# Mutating a minibinder against 4a-hydroxytetrahydrobiopterin dehydratase

The target was 4a-hydroxytetrahydrobiopterin dehydratase from Vampirovibrio.

Target sequence: MPGHPNTTQALSPAEIEAALQTLPHWQYHQNALQRVYVGANYLQALETLNAVARHAEAADHHPDLQLNWKTLVIRYWTHTLNGVSALDVALAHQVEALLSVPNADSGH

Starting binder: SIKKYERIAEIWKITKEFFQKELKKSEKKLKNNSKKMSKKEKEKLKSLIKVLKLLHKYSKNQYKKSKKKLKKLKKKKKKKKKKKN

All structures and changes in binding described here were predicted by computation, and none was measured.

## Trial 1: p.Leu48Lys

Replacing Leu48 in the binder's second helix with lysine made the modelled interaction much weaker. The leucine had rested against target Gln21, whereas the mutant could not be placed reliably on the target. A charge was probably hard to accommodate where a nonpolar side chain had been. The starting design remained the reference, the best design so far.

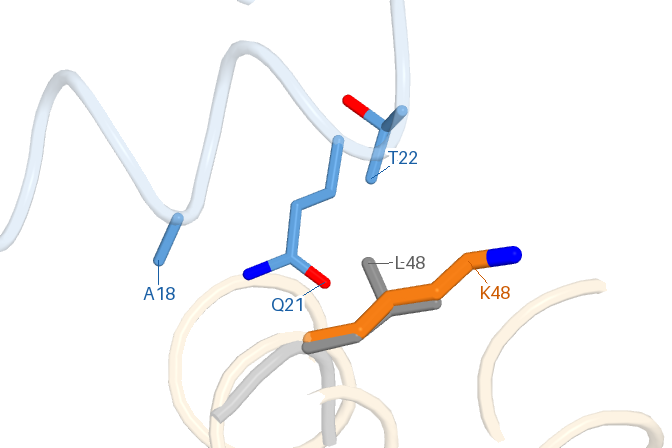
Binder mutation p.Leu48Lys, with the old side chain in gray, the new one in orange, and target Ala18, Gln21 and Thr22 in blue. Dashes in these pictures mark polar contacts in a single prediction; some don't hold up in repeat predictions, and the text doesn't count them.

## Trial 2: p.Phe18Asn

With p.Phe18Asn in the first helix, the modelled interaction got stronger. The phenylalanine had leaned on target His93, while the small, polar asparagine made no lasting contact. The ring was evidently dispensable, though the contacts do not explain why losing it helped. This variant became the reference.

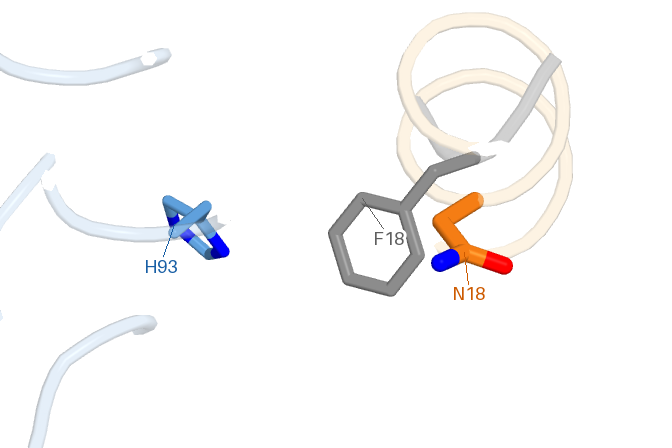
Binder mutation p.Phe18Asn beside target His93.

## Trial 3: p.Lys44Gln, p.Leu48Glu and p.Tyr58Lys

Together, these second-helix mutations weakened the modelled interaction sharply and were discarded. Binder Lys44 and Leu48 had both touched target Gln21, the lysine also through a backbone hydrogen bond, and binder Tyr58 had covered target Ala86 and Leu87. No dependable binding arrangement remained. Putting charges into nonpolar contacts is a plausible cause, but the individual effects cannot be separated.

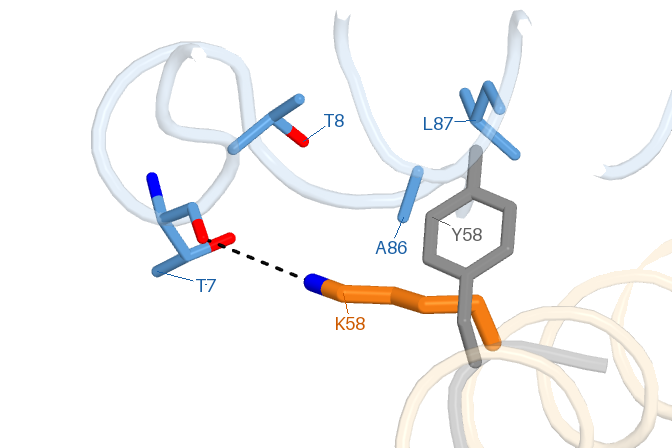
Binder mutation p.Tyr58Lys with target Thr7, Thr8, Ala86 and Leu87.

## Trial 4: p.Ile11Leu, p.Trp12Tyr and p.Leu48Asp

This combination left the modelled interaction far weaker, so the reference stood. Binder Ile11 had contacted target His55 and Gln94, binder Trp12 had spanned target Leu87, Ala90 and Gln94, and binder Leu48 had met target Gln21. The variant's placement was uncertain. Another charge at position 48 is a suspect, although reshaping residue 11 or shrinking the ring at 12 may also have mattered.

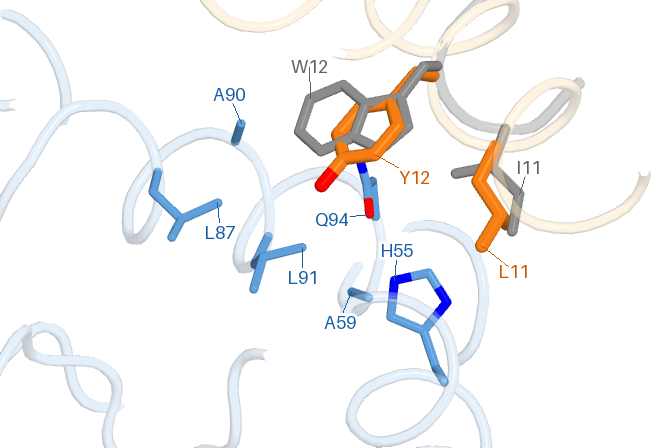
Binder mutations p.Ile11Leu and p.Trp12Tyr, overlaid on the reference pose, with target His55, Leu87, Ala90 and Gln94.

## Trial 5: p.Ser59Asp

The modelled interaction became much weaker when aspartate replaced binder Ser59, and the mutation was dropped. This second-helix serine had only grazed target Ala90, yet the mutant had no convincing fit to the target. A larger, charged group may have been shielded from water there without a partner to compensate.

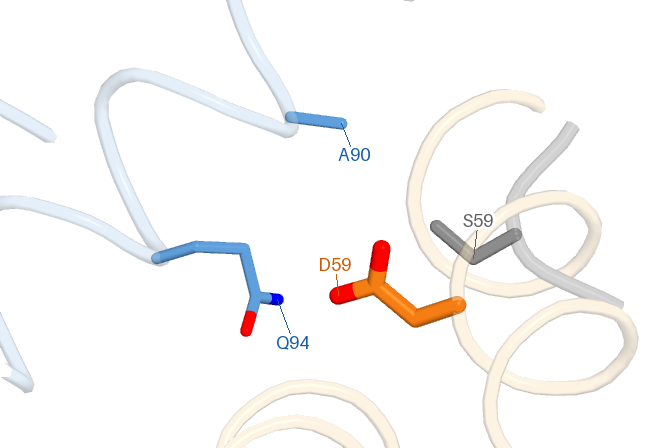
Binder mutation p.Ser59Asp near target Ala90 and Gln94.

## Trial 6: p.Leu48Gln

Glutamine at binder position 48 gave a weaker modelled interaction. It lay against target Thr22, where leucine had contacted target Gln21. The loss was smaller than with lysine, suggesting that this site tolerated a neutral polar group better than a charge while preferring a nonpolar one. Leucine stayed.

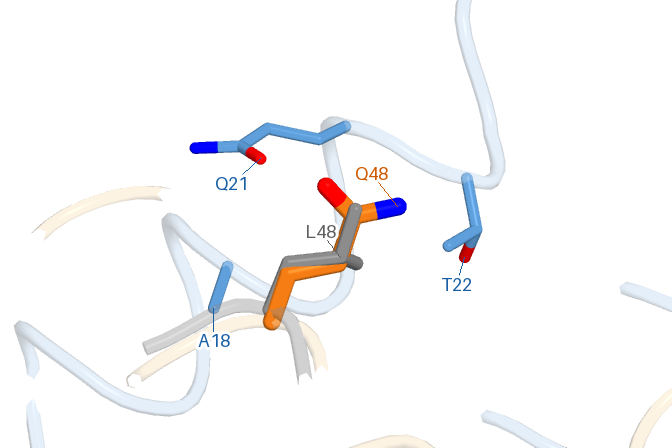
Binder mutation p.Leu48Gln with target Ala18, Gln21 and Thr22.

## Trial 7: p.Ser47Ile

Changing Ser47 in the binder's second helix to isoleucine strengthened the modelled interaction. Serine had hardly reached target Ala18, whereas isoleucine settled against target Ala14 and Glu15. Nearby, binder Leu48 switched from target Gln21 to Ala18, and binder Lys50 formed a salt bridge with target Glu15. Binder Ile11 and Lys44 lost their packing against target His55 and Gln21, respectively.

The added nonpolar surface probably seated the binder better along this target helix. The mutation was carried forward.

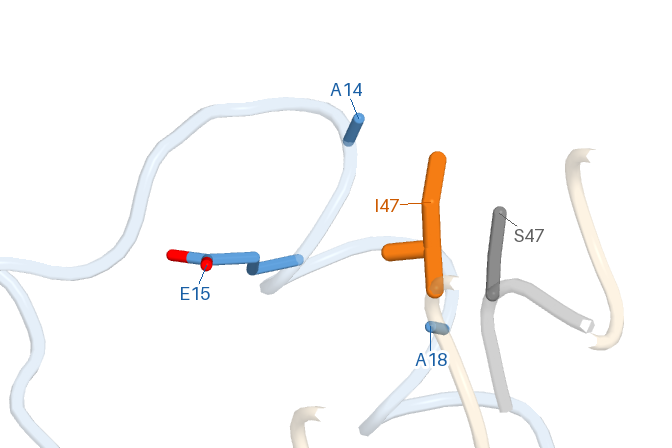
Binder mutation p.Ser47Ile with target Ala14, Glu15 and Ala18.

## Trial 8: p.Lys78Ala

The modelled interaction was essentially unchanged by p.Lys78Ala. Neither side chain, far along the binder's second helix, held a contact with the target, so there was probably little to gain or lose. The reference kept its lysine.

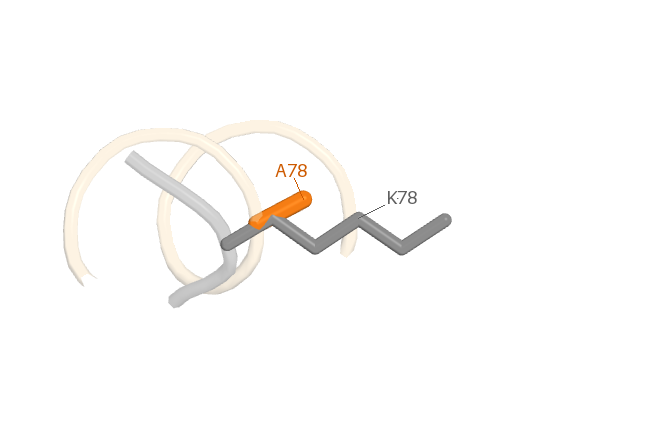
Binder mutation p.Lys78Ala, with no target residue near enough to draw.

## Trial 9: p.Phe19Leu

Leucine in place of binder Phe19 greatly weakened the modelled interaction and was not kept. From the first helix, the aromatic ring had reached target Ala90 and His93, but leucine maintained neither contact. Hydrophobicity alone seemed insufficient here, and the ring's length and flat face probably mattered.

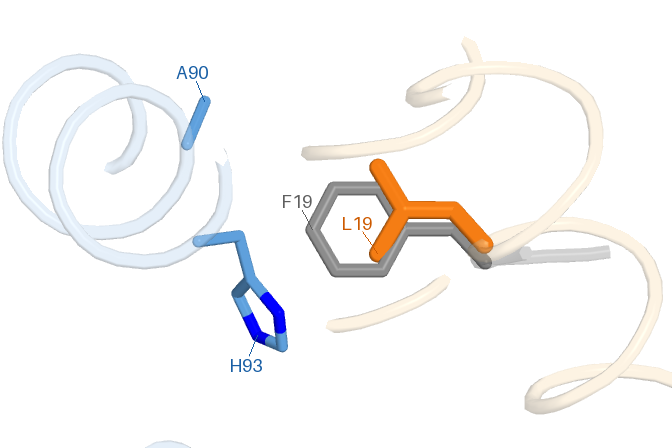
Binder mutation p.Phe19Leu beside target Ala90 and His93.

## Trial 10: p.Lys50Asn

After p.Lys50Asn, the modelled interaction stayed about as strong, and the reference was retained. The binder's salt bridge to target Glu15 disappeared, and asparagine supplied no stable replacement. The bridge apparently added little, as often happens when water competes for charged groups.

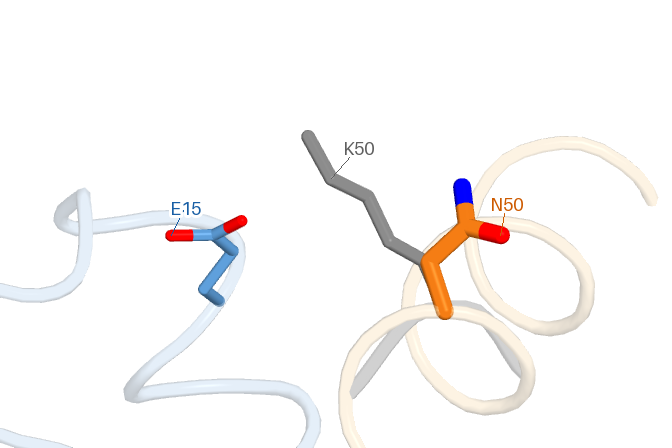
Binder mutation p.Lys50Asn with target Glu15.

## Trial 11: p.Lys57His

Swapping binder Lys57 for histidine made no appreciable difference to the modelled interaction. Neither residue engaged the target consistently from this second-helix position, which likely explains the indifference. The swap was not adopted.

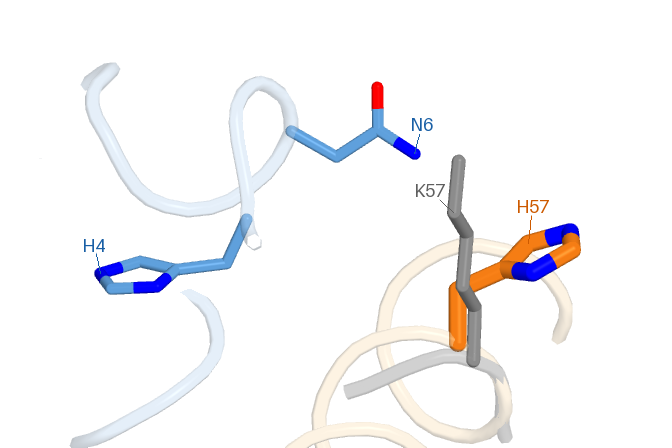
Binder mutation p.Lys57His near target His4 and Asn6.

## Trial 12: p.Val51Ala

A much weaker modelled interaction followed p.Val51Ala. The binder's valine had nestled against target Glu15 and Ala19. Alanine only brushed that glutamate, which also lost its salt bridge to binder Lys50. Since the bridge had proved expendable in trial 10, the missing nonpolar bulk is the likelier cause. Valine remained in the reference.

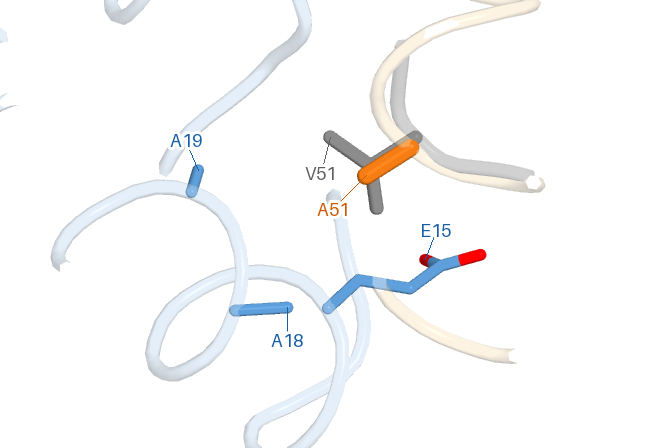
Binder mutation p.Val51Ala with target Glu15, Ala18 and Ala19.

## Trial 13: p.Ile8Met, p.Tyr58Val and p.Gln62Met

These mutations, spread over both helices, made the modelled interaction stronger. Binder Ile8 had touched target Ala58, and the longer methionine also reached target His55 and Ala59. Binder Val58 kept the tyrosine's contact with target Leu87 and added target Thr7 and Ala86. Binder Met62 met target Leu87, where glutamine had had no regular partner. Binder Trp12 and Leu55 also gained contacts with target Leu87 and Ala90, respectively.

Fuller nonpolar packing, particularly around target Leu87, may explain the gain, but no single mutation can be credited. All three entered the reference.

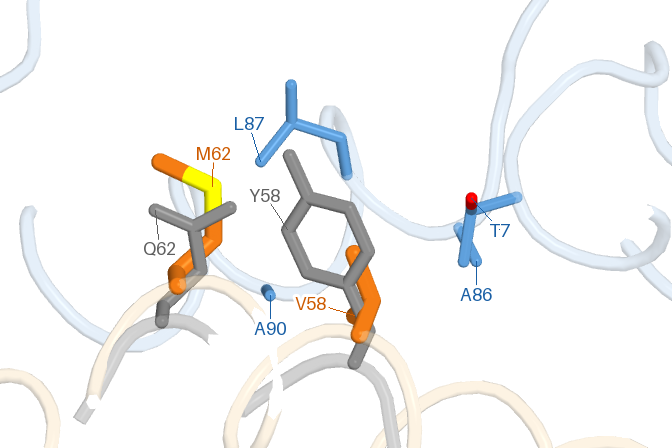
Binder mutations p.Tyr58Val and p.Gln62Met with target Thr7, Ala86, Leu87 and Ala90.

## Trial 14: p.Leu52Ile

The modelled interaction held level when binder Leu52 became isoleucine. A marginal contact with target Thr22 vanished, suggesting that this second-helix residue contributed little directly. The reference did not change.

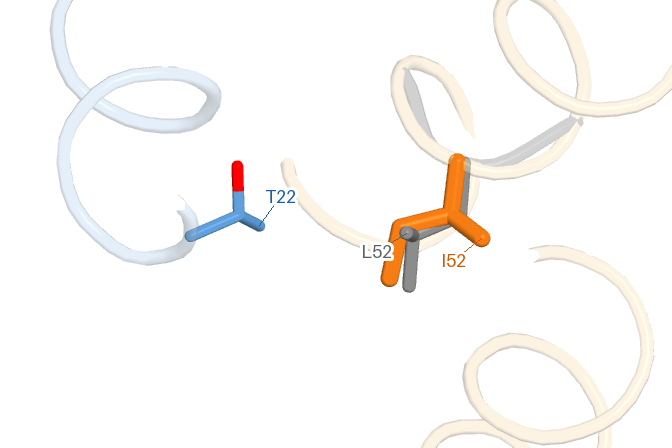
Binder mutation p.Leu52Ile near target Thr22.

## Trial 15: p.Val51Pro

Proline at binder position 51 made the modelled interaction far weaker and was rejected. It contacted target Ala18 and Ala19 instead of valine's partners, Glu15 and Ala19. The first helix's contacts shifted too: binder Met8 traded target Ala58 and Ala59 for Asp60, binder Arg7 replaced Lys4 against target Ala58, and binder Ile11 regained target His55. Proline cannot donate a helical backbone hydrogen bond, so it may have distorted the second helix and altered the whole fit.

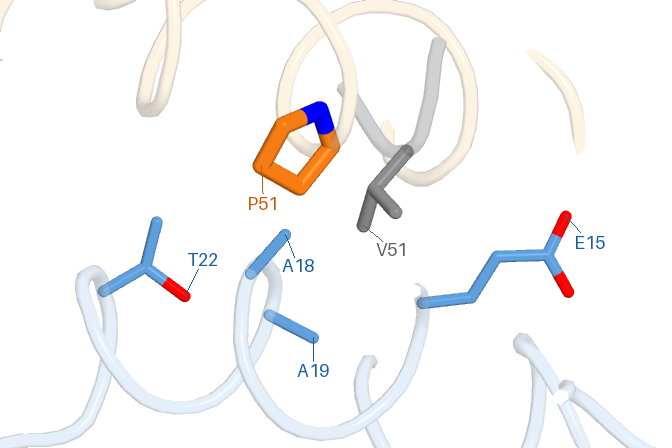
Binder mutation p.Val51Pro with target Glu15, Ala18, Ala19 and Thr22.

## Trial 16: p.Thr15Asn, p.Leu55Lys and p.Lys57Leu

With this set, the modelled interaction weakened greatly, leaving the reference in place. Binder Thr15 had hydrogen-bonded to target Gln94, binder Leu55 had sat against target Ala86, Val89 and Ala90, and binder Lys57 had skimmed target Pro5. The variant yielded no trustworthy complex. Lysine facing that nonpolar patch seems costly, though a disturbed hydrogen bond could also have contributed, and no mutation was tested alone.

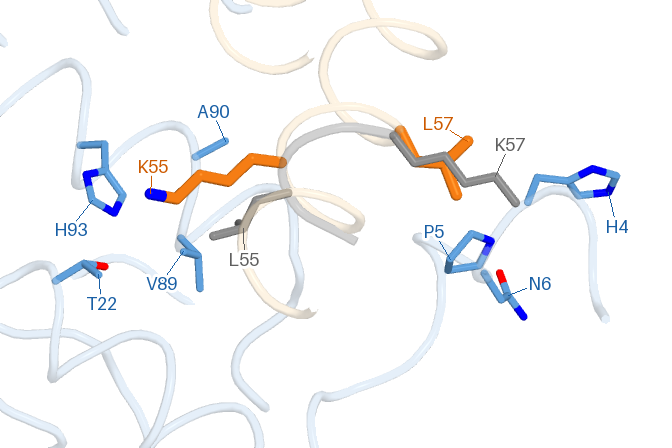
Binder mutations p.Leu55Lys and p.Lys57Leu with target residues including Pro5, Val89 and Ala90.

## Trial 17: p.Leu48Met, p.Lys50Gly and p.Leu54Ala

These second-helix mutations left the modelled interaction about the same and were not carried forward. Binder Met48 kept leucine's contact with target Ala18 and extended to Gln21 and Thr22. Binder Gly50 gave up the salt bridge to target Glu15. At binder position 54, faint contacts with target Leu11 and Ala86 became faint ones with Pro5, Thr7 and Ala86. The result fits a nonpolar preference at position 48, although gains and losses may have cancelled.

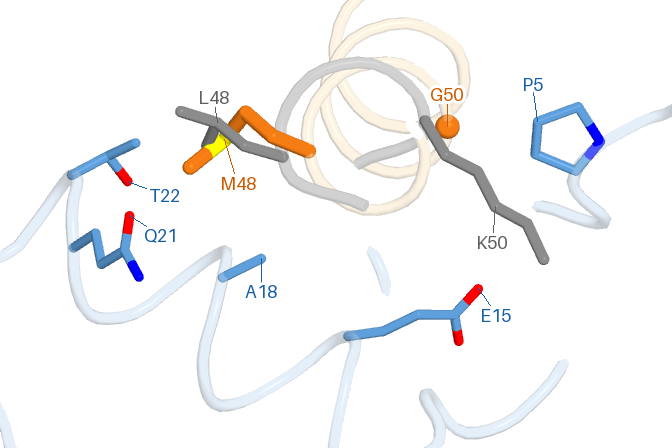
Binder mutations p.Leu48Met and p.Lys50Gly with target Glu15, Ala18, Gln21 and Thr22.

## What this target wants from a binder

The best design came from trial 13 and carried p.Ile8Met, p.Phe18Asn, p.Ser47Ile, p.Tyr58Val and p.Gln62Met. Its modelled interaction was much stronger than the starting binder's, and its interface was predicted with confidence.

Final binder: SIKKYERMAEIWKITKENFQKELKKSEKKLKNNSKKMSKKEKEKLKILIKVLKLLHKVSKNMYKKSKKKLKKLKKKKKKKKKKKN

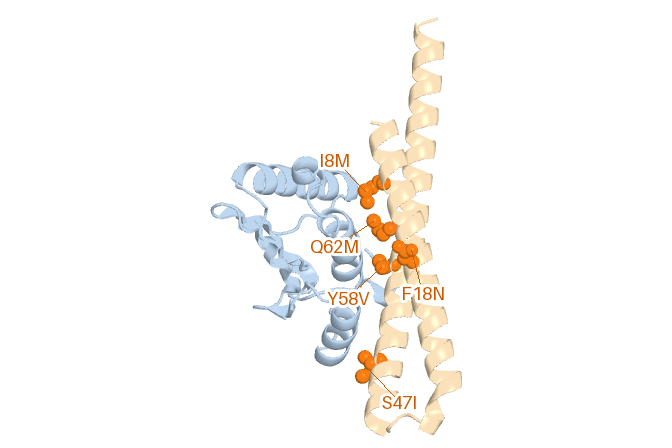
The final complex, with the target in pale blue, the binder in pale orange, and side chains that differ from the start as orange spheres.

The predictions favor a largely nonpolar face across both binder helices. On the first, that means an aromatic ring at 19 against target Ala90 and His93, while position 18 needs none. The best design also had Met8 reaching target His55, Ala58 and Ala59, Trp12 spanning target Leu87 to Gln94, and Ile11 and hydrogen-bonding Thr15 at target Gln94. Those four binder positions were only changed in combinations, so their individual needs are less certain.

On the second helix, the predictions favor isoleucine at 47, leucine or perhaps methionine at 48, and valine at 51, along the target stretch from Ala14 to Ala19. Binder Leu55, Val58 and Met62, likewise tested only in groups, supplied nonpolar cover for target Ala86, Leu87, Val89 and Ala90. The salt bridge from binder Lys50 appeared optional.

The predictions argue against charged or polar residues at binder position 48, aspartate at 59, leucine at 19, and alanine or proline at 51. More tentatively, they also disfavor lysine at 55 or 58.